# Designing a minibinder for a Burkholderiaceae MarR-family transcriptional regulator

Target sequence: MRCAREIDPERRRHYSVHMHTNSPENDDCFAIRQAARHISQLYERHLSEADLTPTQFSILGALRRGANLTMLELAQAMVMDRTTLVRALRPLLRNGLVANEAGGAGTRRLQLGLTASGHARLDRAMAYWLAAQNEFERKFGPQRAASLRRELFRVTREVSKA

Starting binder: MSEKERIVREALEAILANLFANMDEIARELLEKFSVDEAIELLKKVAKEMGVSEAVLDYVIRSVRIAAEELEKESQ

Folding the sequences together gives this model.
Amino acid sequence: MRCAREIDPERRRHYSVHMHTNSPENDDCFAIRQAARHISQLYERHLSEADLTPTQFSILGALRRGANLTMLELAQAMVMDRTTLVRALRPLLRNGLVANEAGGAGTRRLQLGLTASGHARLDRAMAYWLAAQNEFERKFGPQRAASLRRELFRVTREVSKA
Amino acid sequence: MSEKERIVREALEAILANLFANMDEIARELLEKFSVDEAIELLKKVAKEMGVSEAVLDYVIRSVRIAAEELEKESQ
Repeated sequence: MRCAREIDPERRRHYSVHMHTNSPENDDCFAIRQAARHISQLYERHLSEADLTPTQFSILGALRRGANLTMLELAQAMVMDRTTLVRALRPLLRNGLVANEAGGAGTRRLQLGLTASGHARLDRAMAYWLAAQNEFERKFGPQRAASLRRELFRVTREVSKA
Repeated sequence: MSEKERIVREALEAILANLFANMDEIARELLEKFSVDEAIELLKKVAKEMGVSEAVLDYVIRSVRIAAEELEKESQ
């Protein structure tokens, strides 16, 4: 352990550059949220070429992979509350990319699915999504990206334990 | 086509159908059946026959190489 006496006043002034940032470097929640903001901006730049936000792309993807989903199932897949999901769905419904199917008589559960236009938009968007994946992995490192993804899924599993 | 090629074709079809969501799992499954070099050669041949783009093929191959590195670390 180094003695504090070995730090001269000028180094203390330069070291205080941490005091000029609003970034709590040891705050796990902030670190994840900051990274999420920046990676979302990267993906938004690419996906806008297909007229989709990253959230819209993820919704369309979930509906392709899960076929028809209830609102509850889609909210769970998106890790969203219902109000946030309803807002995100409105433009997709209005533009005819997603459609709901009424349940049988006596049910109030809507099932959401992709239309032909939704499938086509998602198909076009896949090339831009791949370009975003490639840019992120080029900047961060493909092996480091895989390791990071694995740890983030581990966070999700461990934090969500009952 | 050969049995090896059929296995790889089914893997590529599953990757595409799931929008790459299952790619890490499928890459590891391929490496249970083939060496890294053999899996990559089969992927190149099958992707060409399927008309899969070079960008998609390159991404899948990269995922297979990463999976191989991870499996070697797990065996240490």

Every structure and outcome here reflects a prediction model's view of the interface rather than a laboratory measurement.

## Ala55Gln and Ile66Val

Problem: What happens when the binder's fourth helix takes Ala55Gln and Ile66Val?

Solution: The mutant ranks better than the starting design, and both swaps carry forward. Ala55 only grazes target Leu130, whereas the longer Gln55 rests against target Ala127 and Leu130 and hydrogen-bonds to the Ala127 backbone. Val66 keeps isoleucine's contacts with target Pro142 and Gln143. The new bond may help, but the swaps are not tested separately.

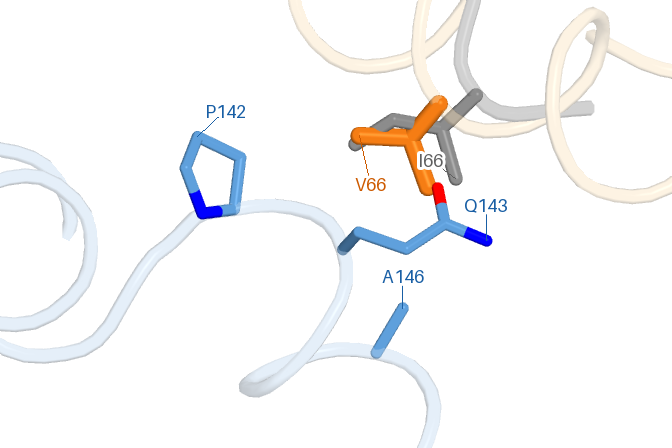
Ile66Val, with the old side chain gray, the new one orange, and target Pro142, Gln143 and Ala146 blue. These views use one predicted model apiece and draw its polar contacts as dashes; the discussion ignores those that don't recur across predictions.

## Glu69Gln and Glu70Lys

Problem: How do Glu69Gln and Glu70Lys, farther along that helix, compare with the best design so far?

Solution: They rank far worse. Beforehand, Glu69 brushes target Gln143 and Glu70 forms a salt bridge with target Arg150. Lysine could turn that attraction into repulsion, though the model cannot place this mutant reliably.

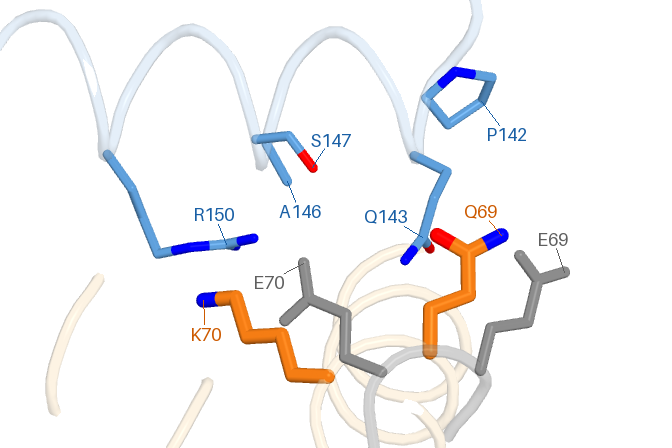
Glu69Gln and Glu70Lys overlaid on the earlier pose, near target Gln143 and Arg150.

## Tyr59Leu

Problem: What does Tyr59Leu do in the binder's fourth helix?

Solution: It is expected to reduce affinity sharply. Tyr59 lies against target Leu130 and hydrogen-bonds to target Gln133. Leucine touches target Trp129 and Leu130 but has no hydroxyl for bonding, and binder Gln55 also loses its bond to target Ala127. Hydrophobic contact alone seems insufficient here.

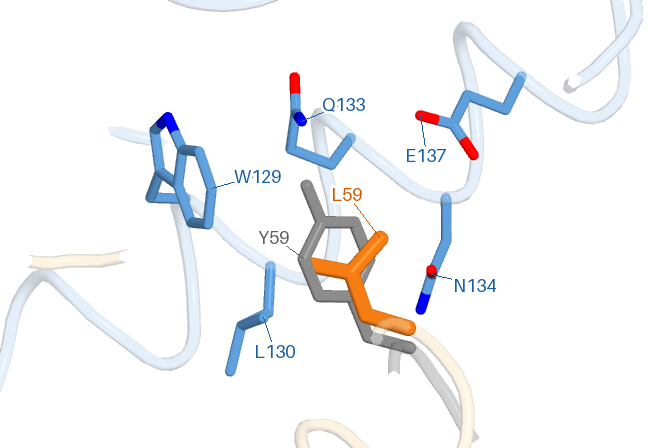
Tyr59Leu beside target Trp129, Leu130 and Gln133.

## Leu19Pro

Problem: How does Leu19Pro fare in the loop after the binder's first helix?

Solution: It underperforms badly in silico. Leu19 contacts target Gly61, Arg64 and Met126, while proline trades Arg64 for Phe57. Next door, binder Phe20 leaves target Met126, Trp129 and Leu130 for Ser58. Proline's rigid backbone probably reshapes the loop, drawing Phe20 off its hydrophobic patch.

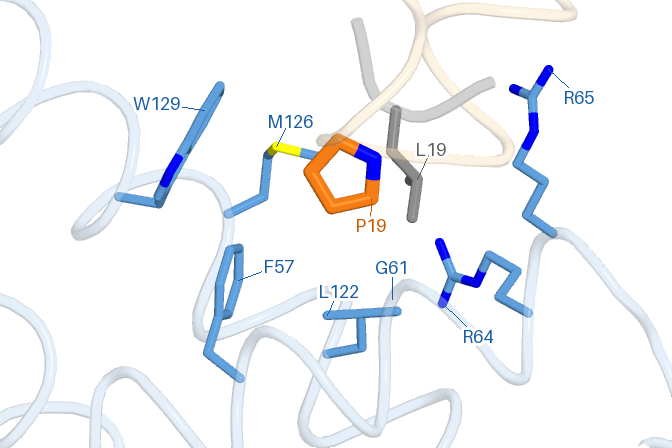
Leu19Pro among target Phe57, Gly61, Arg64 and Met126.

## Asn18Gln and Arg62Thr

Problem: What follows from Asn18Gln in the binder's first helix and Arg62Thr in its fourth?

Solution: By the model, binding becomes far less likely. Asn18 only skims target Arg65, but Arg62 hydrogen-bonds to target Asn134, pairs with Glu137 and touches Pro142. Short, neutral threonine cannot supply that salt bridge, a plausible cost, although the mutant's placement is uncertain and neither swap is isolated.

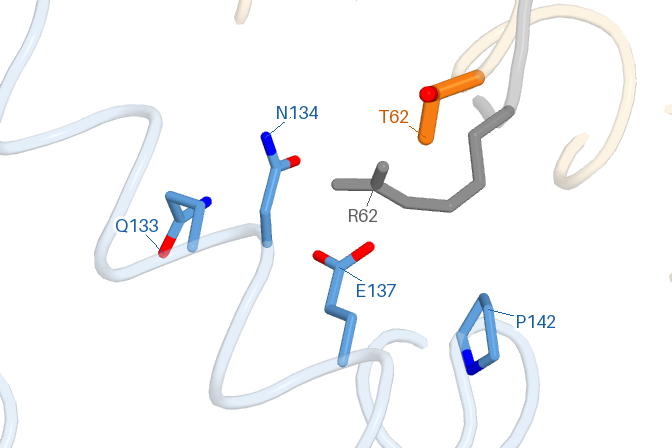
Arg62Thr overlaid on the earlier pose, near target Asn134, Glu137 and Pro142.

## Gln55Ile and Lys73Asn

Problem: Where do Gln55Ile and Lys73Asn, at opposite ends of the fourth helix, leave the binder?

Solution: It ranks worse. Isoleucine cannot make glutamine's hydrogen bond to target Ala127 and only brushes target Leu130 and Asn134. Asn73 gives up lysine's faint contact with target Gln143. Either loss could contribute.

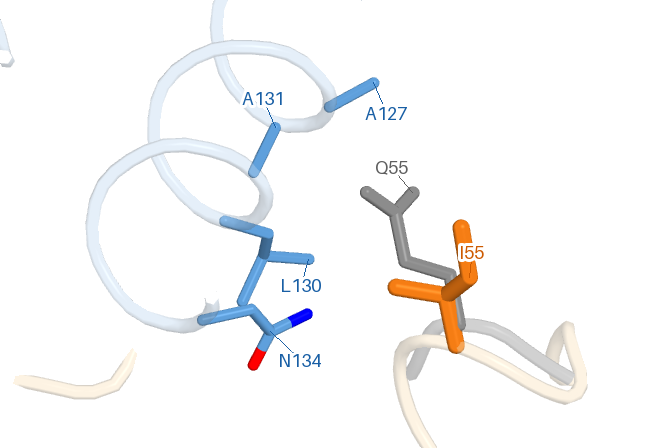
Gln55Ile beside target Ala127, Leu130 and Asn134.

## Lys73His

Problem: What is the effect of Lys73His, near the binder's C-terminus?

Solution: The mutant ranks about level with the best design so far and is not kept. Lysine scarcely reaches target Gln143 and histidine finds no lasting partner, suggesting that this contact matters little.

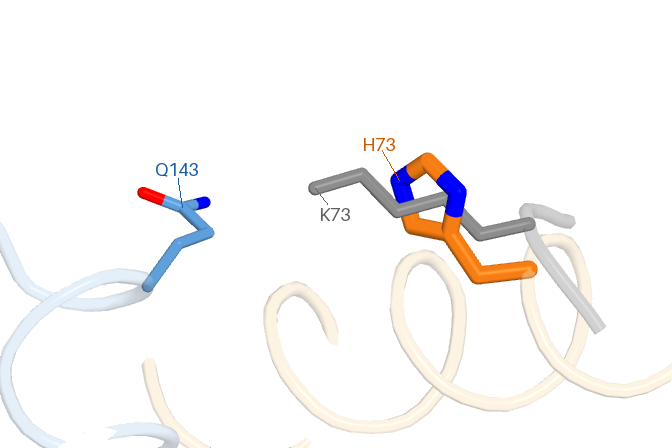
Lys73His near target Gln143.

## Leu19Asn and Lys73Thr

Problem: How does the binder respond to Leu19Asn in the loop together with Lys73Thr?

Solution: Predicted affinity is essentially unchanged, and neither swap is kept. Asn19 loses leucine's contact with target Gly61, but hydrogen-bonds to target Arg64 and sits against Leu122 and Met126. Thr73, like lysine, grazes target Gln143. The polar bond may offset lost hydrophobic packing.

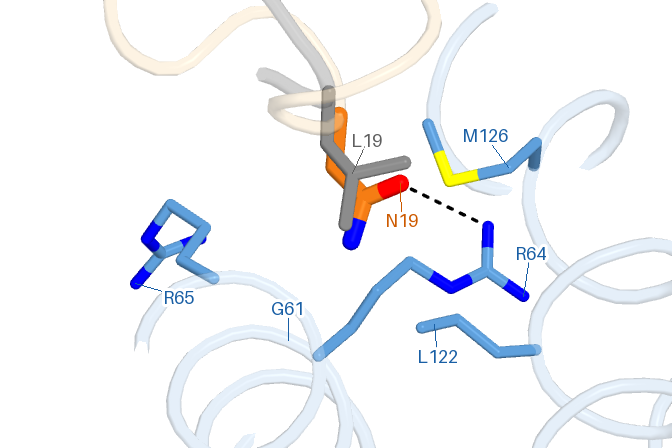
Leu19Asn among target Arg64, Leu122 and Met126.

## Leu19Phe and Glu70Ala

Problem: What comes of combining Leu19Phe and Glu70Ala in the binder?

Solution: The pair ranks far worse. Phe19 keeps target Met126 but exchanges Gly61 and Arg64 for Phe57 and Leu122, while Ala70 loses the salt bridge to target Arg150. The binder shifts, and its Phe20 leaves target Leu130. Added bulk, the missing charge or both may be responsible.

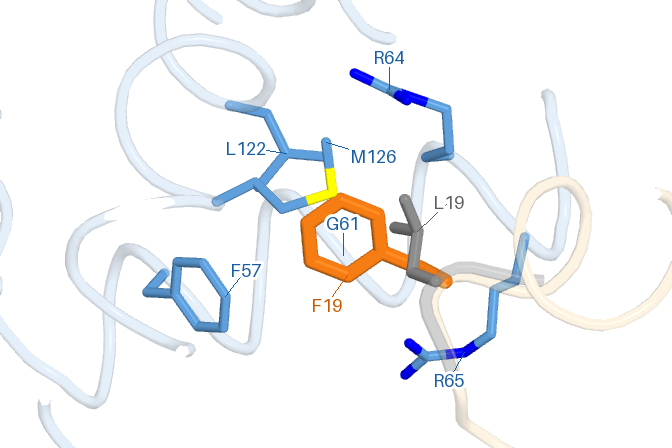
Leu19Phe among target Phe57, Leu122 and Met126.

## Gln55Leu

Problem: How does the binder fare with Gln55Leu alone?

Solution: It underperforms in silico. Leucine still meets target Leu130 but loses both the packing and the backbone hydrogen bond at target Ala127. Binder Tyr59 gains contact with target Trp129, apparently too little to compensate. This single swap suggests that glutamine's amide matters.

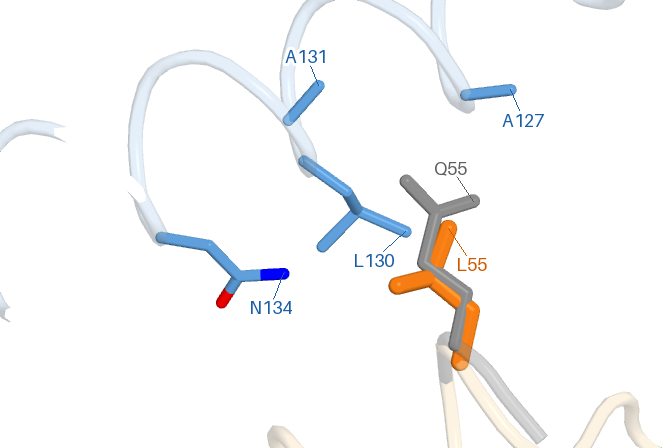
Gln55Leu beside target Ala127 and Leu130.

## Lys73Tyr

Problem: What happens when Lys73Tyr puts an aromatic ring near the binder's end?

Solution: The model rates binding as less likely. Lysine's light touch on target Gln143 disappears, and binder Tyr59 picks up target Trp129. Histidine loses the same touch without penalty, so the contacts do not explain this result.

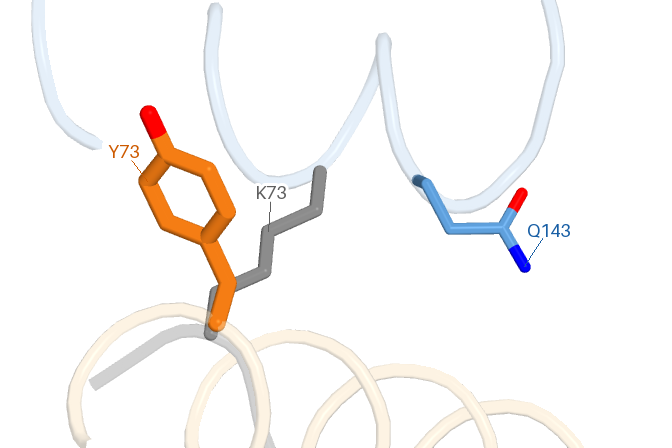
Lys73Tyr near target Gln143.

## Gln55Pro and Val66Asn

Problem: What do Gln55Pro and Val66Asn do in the binder's fourth helix?

Solution: Together they are expected to reduce affinity greatly. Pro55 loses the bond to target Ala127 and hardly reaches Leu130, which binder Phe20 also leaves. Asn66 gains hydrogen bonds to target Gln143 but drops valine's contact with Pro142. The new bonds seem unable to cover these losses, and proline may also disturb the helix.

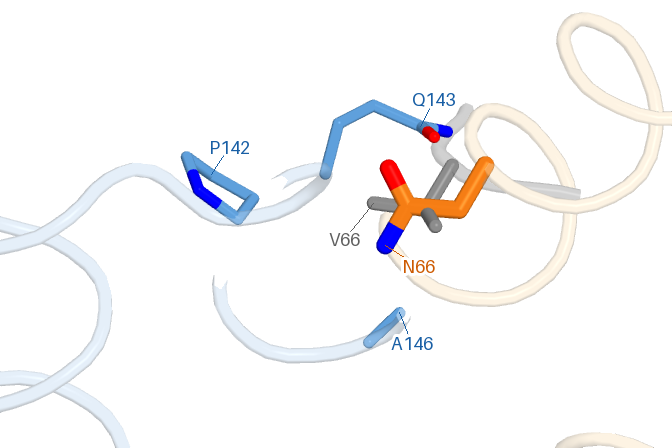
Val66Asn beside target Pro142 and Gln143.

## Arg62Lys

Problem: How does Arg62Lys, exchanging one positive binder side chain for another, compare?

Solution: It outperforms the best design so far in silico and carries forward. Lysine retains arginine's hydrogen bond to target Asn134, salt bridge with Glu137 and contact with Pro142. Binder Tyr59 now also touches and hydrogen-bonds to target Glu137, perhaps because the slimmer lysine leaves it room.

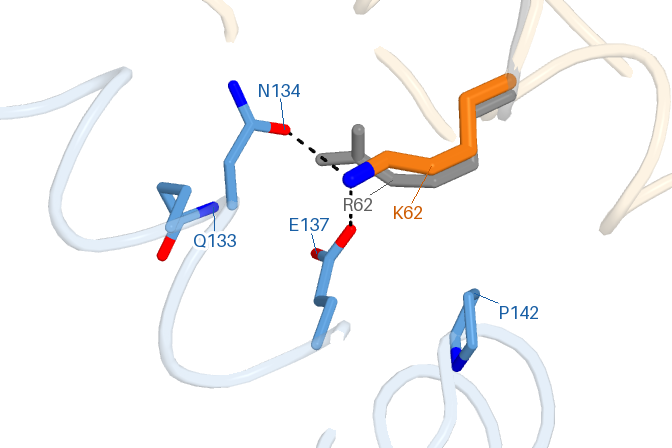
Arg62Lys among target Asn134, Glu137 and Pro142.

## Phe20Leu

Problem: What does Phe20Leu do in the binder's loop?

Solution: The mutant is far less likely to bind, by the model. Phe20 nestles against target Met126, Trp129 and Leu130, whereas leucine yields no dependable binding arrangement. This hydrophobic patch appears to need the broad aromatic ring.

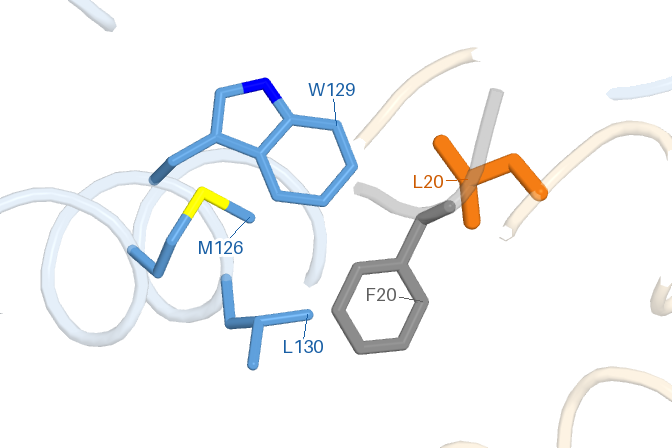
Phe20Leu overlaid on the earlier pose, near target Met126, Trp129 and Leu130.

## Ala17Gly and Leu19Pro

Problem: What happens when Ala17Gly, in the binder's first helix, accompanies Leu19Pro?

Solution: This mutant ranks far worse. Ala17 has no stable target contact, and Gly17 just skims target Arg64. Pro19 exchanges target Gly61 and Arg64 for Phe57, and binder Phe20 again abandons its hydrophobic patch for target Ser58. Flexible glycine does not appear to undo proline's effect.

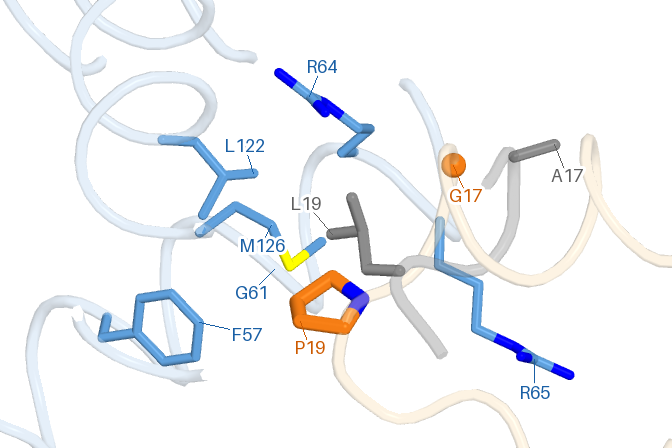
Leu19Pro and Ala17Gly with target Phe57, Arg64 and Met126.

## Leu19Val and Arg28His

Problem: How do Leu19Val in the binder's loop and Arg28His in its second helix perform?

Solution: They underperform heavily in silico. Histidine should ease any repulsion between Arg28 and nearby target Arg150, but shorter valine may not span target Gly61, Arg64 and Met126 as leucine does. Without a trustworthy model of the complex, the cause stays open.

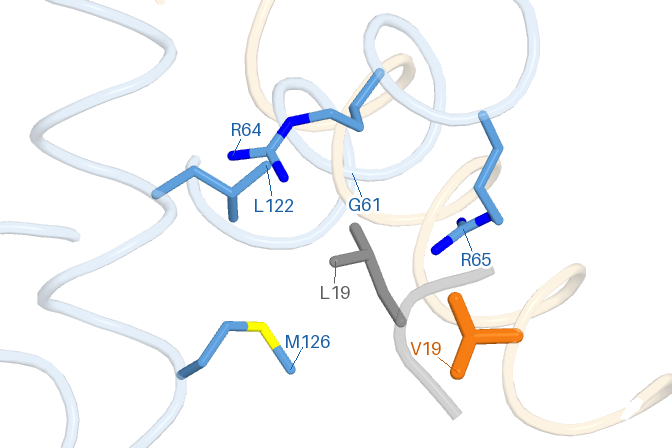
Leu19Val overlaid on the earlier pose, near target Gly61, Arg64 and Met126.

## Ala21Lys and Glu69Lys

Problem: What results from Ala21Lys in the binder's second helix and Glu69Lys in its fourth?

Solution: The pair is expected to enhance affinity, and both swaps are kept. Ala21 only grazes target Arg65, while Lys21 lies against it despite their like charges, and binder Leu19 gains contact with it too. Lys69 still touches target Gln143 but loses glutamate's hydrogen bond. Extra packing may outweigh these costs, though neither swap can be credited alone.

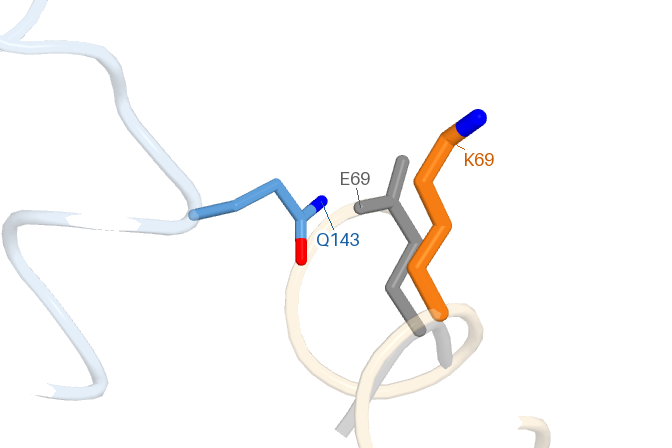
Glu69Lys beside target Gln143.

## What this target wants from a binder

The best design overall combines Ala21Lys, Ala55Gln, Arg62Lys, Ile66Val and Glu69Lys, and ranks far better than the start, with a confidently predicted interface.

Final binder: MSEKERIVREALEAILANLFKNMDEIARELLEKFSVDEAIELLKKVAKEMGVSEQVLDYVIKSVRVAAKELEKESQ

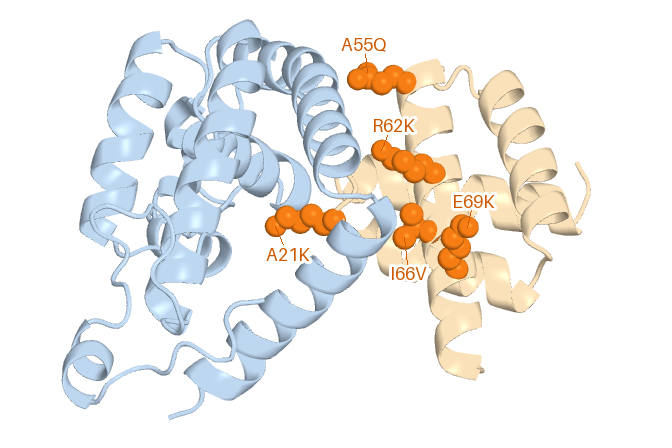
The final complex, with the target pale blue, the binder pale orange, and side chains that differ from the start as orange spheres.

In the binder's loop, the predictions favor aromatic Phe20 against target Met126, Trp129 and Leu130, with leucine beside it at position 19. Asparagine there is tolerated, at least alongside Lys73Thr.

Along the fourth helix, they favor side chains that both pack and hydrogen-bond: Gln55 reaching the target's Ala127 backbone, Tyr59 engaging target Gln133 and Glu137, and positive Lys62 meeting target Asn134, Glu137 and Pro142. Binder Lys21, Val66 and Lys69 provide further packing, though each is supported only by paired swaps. Acidic Asp24 and Glu70 pair with target Arg149 and Arg150; the former is untested, and both double mutants lacking the latter rank far worse.

The predictions argue against proline at binder position 19 and leucine at 20, 55 or 59, and more tentatively against phenylalanine or valine at 19 and threonine at 62. Position 73 offers little contact, yet tyrosine is disfavored there.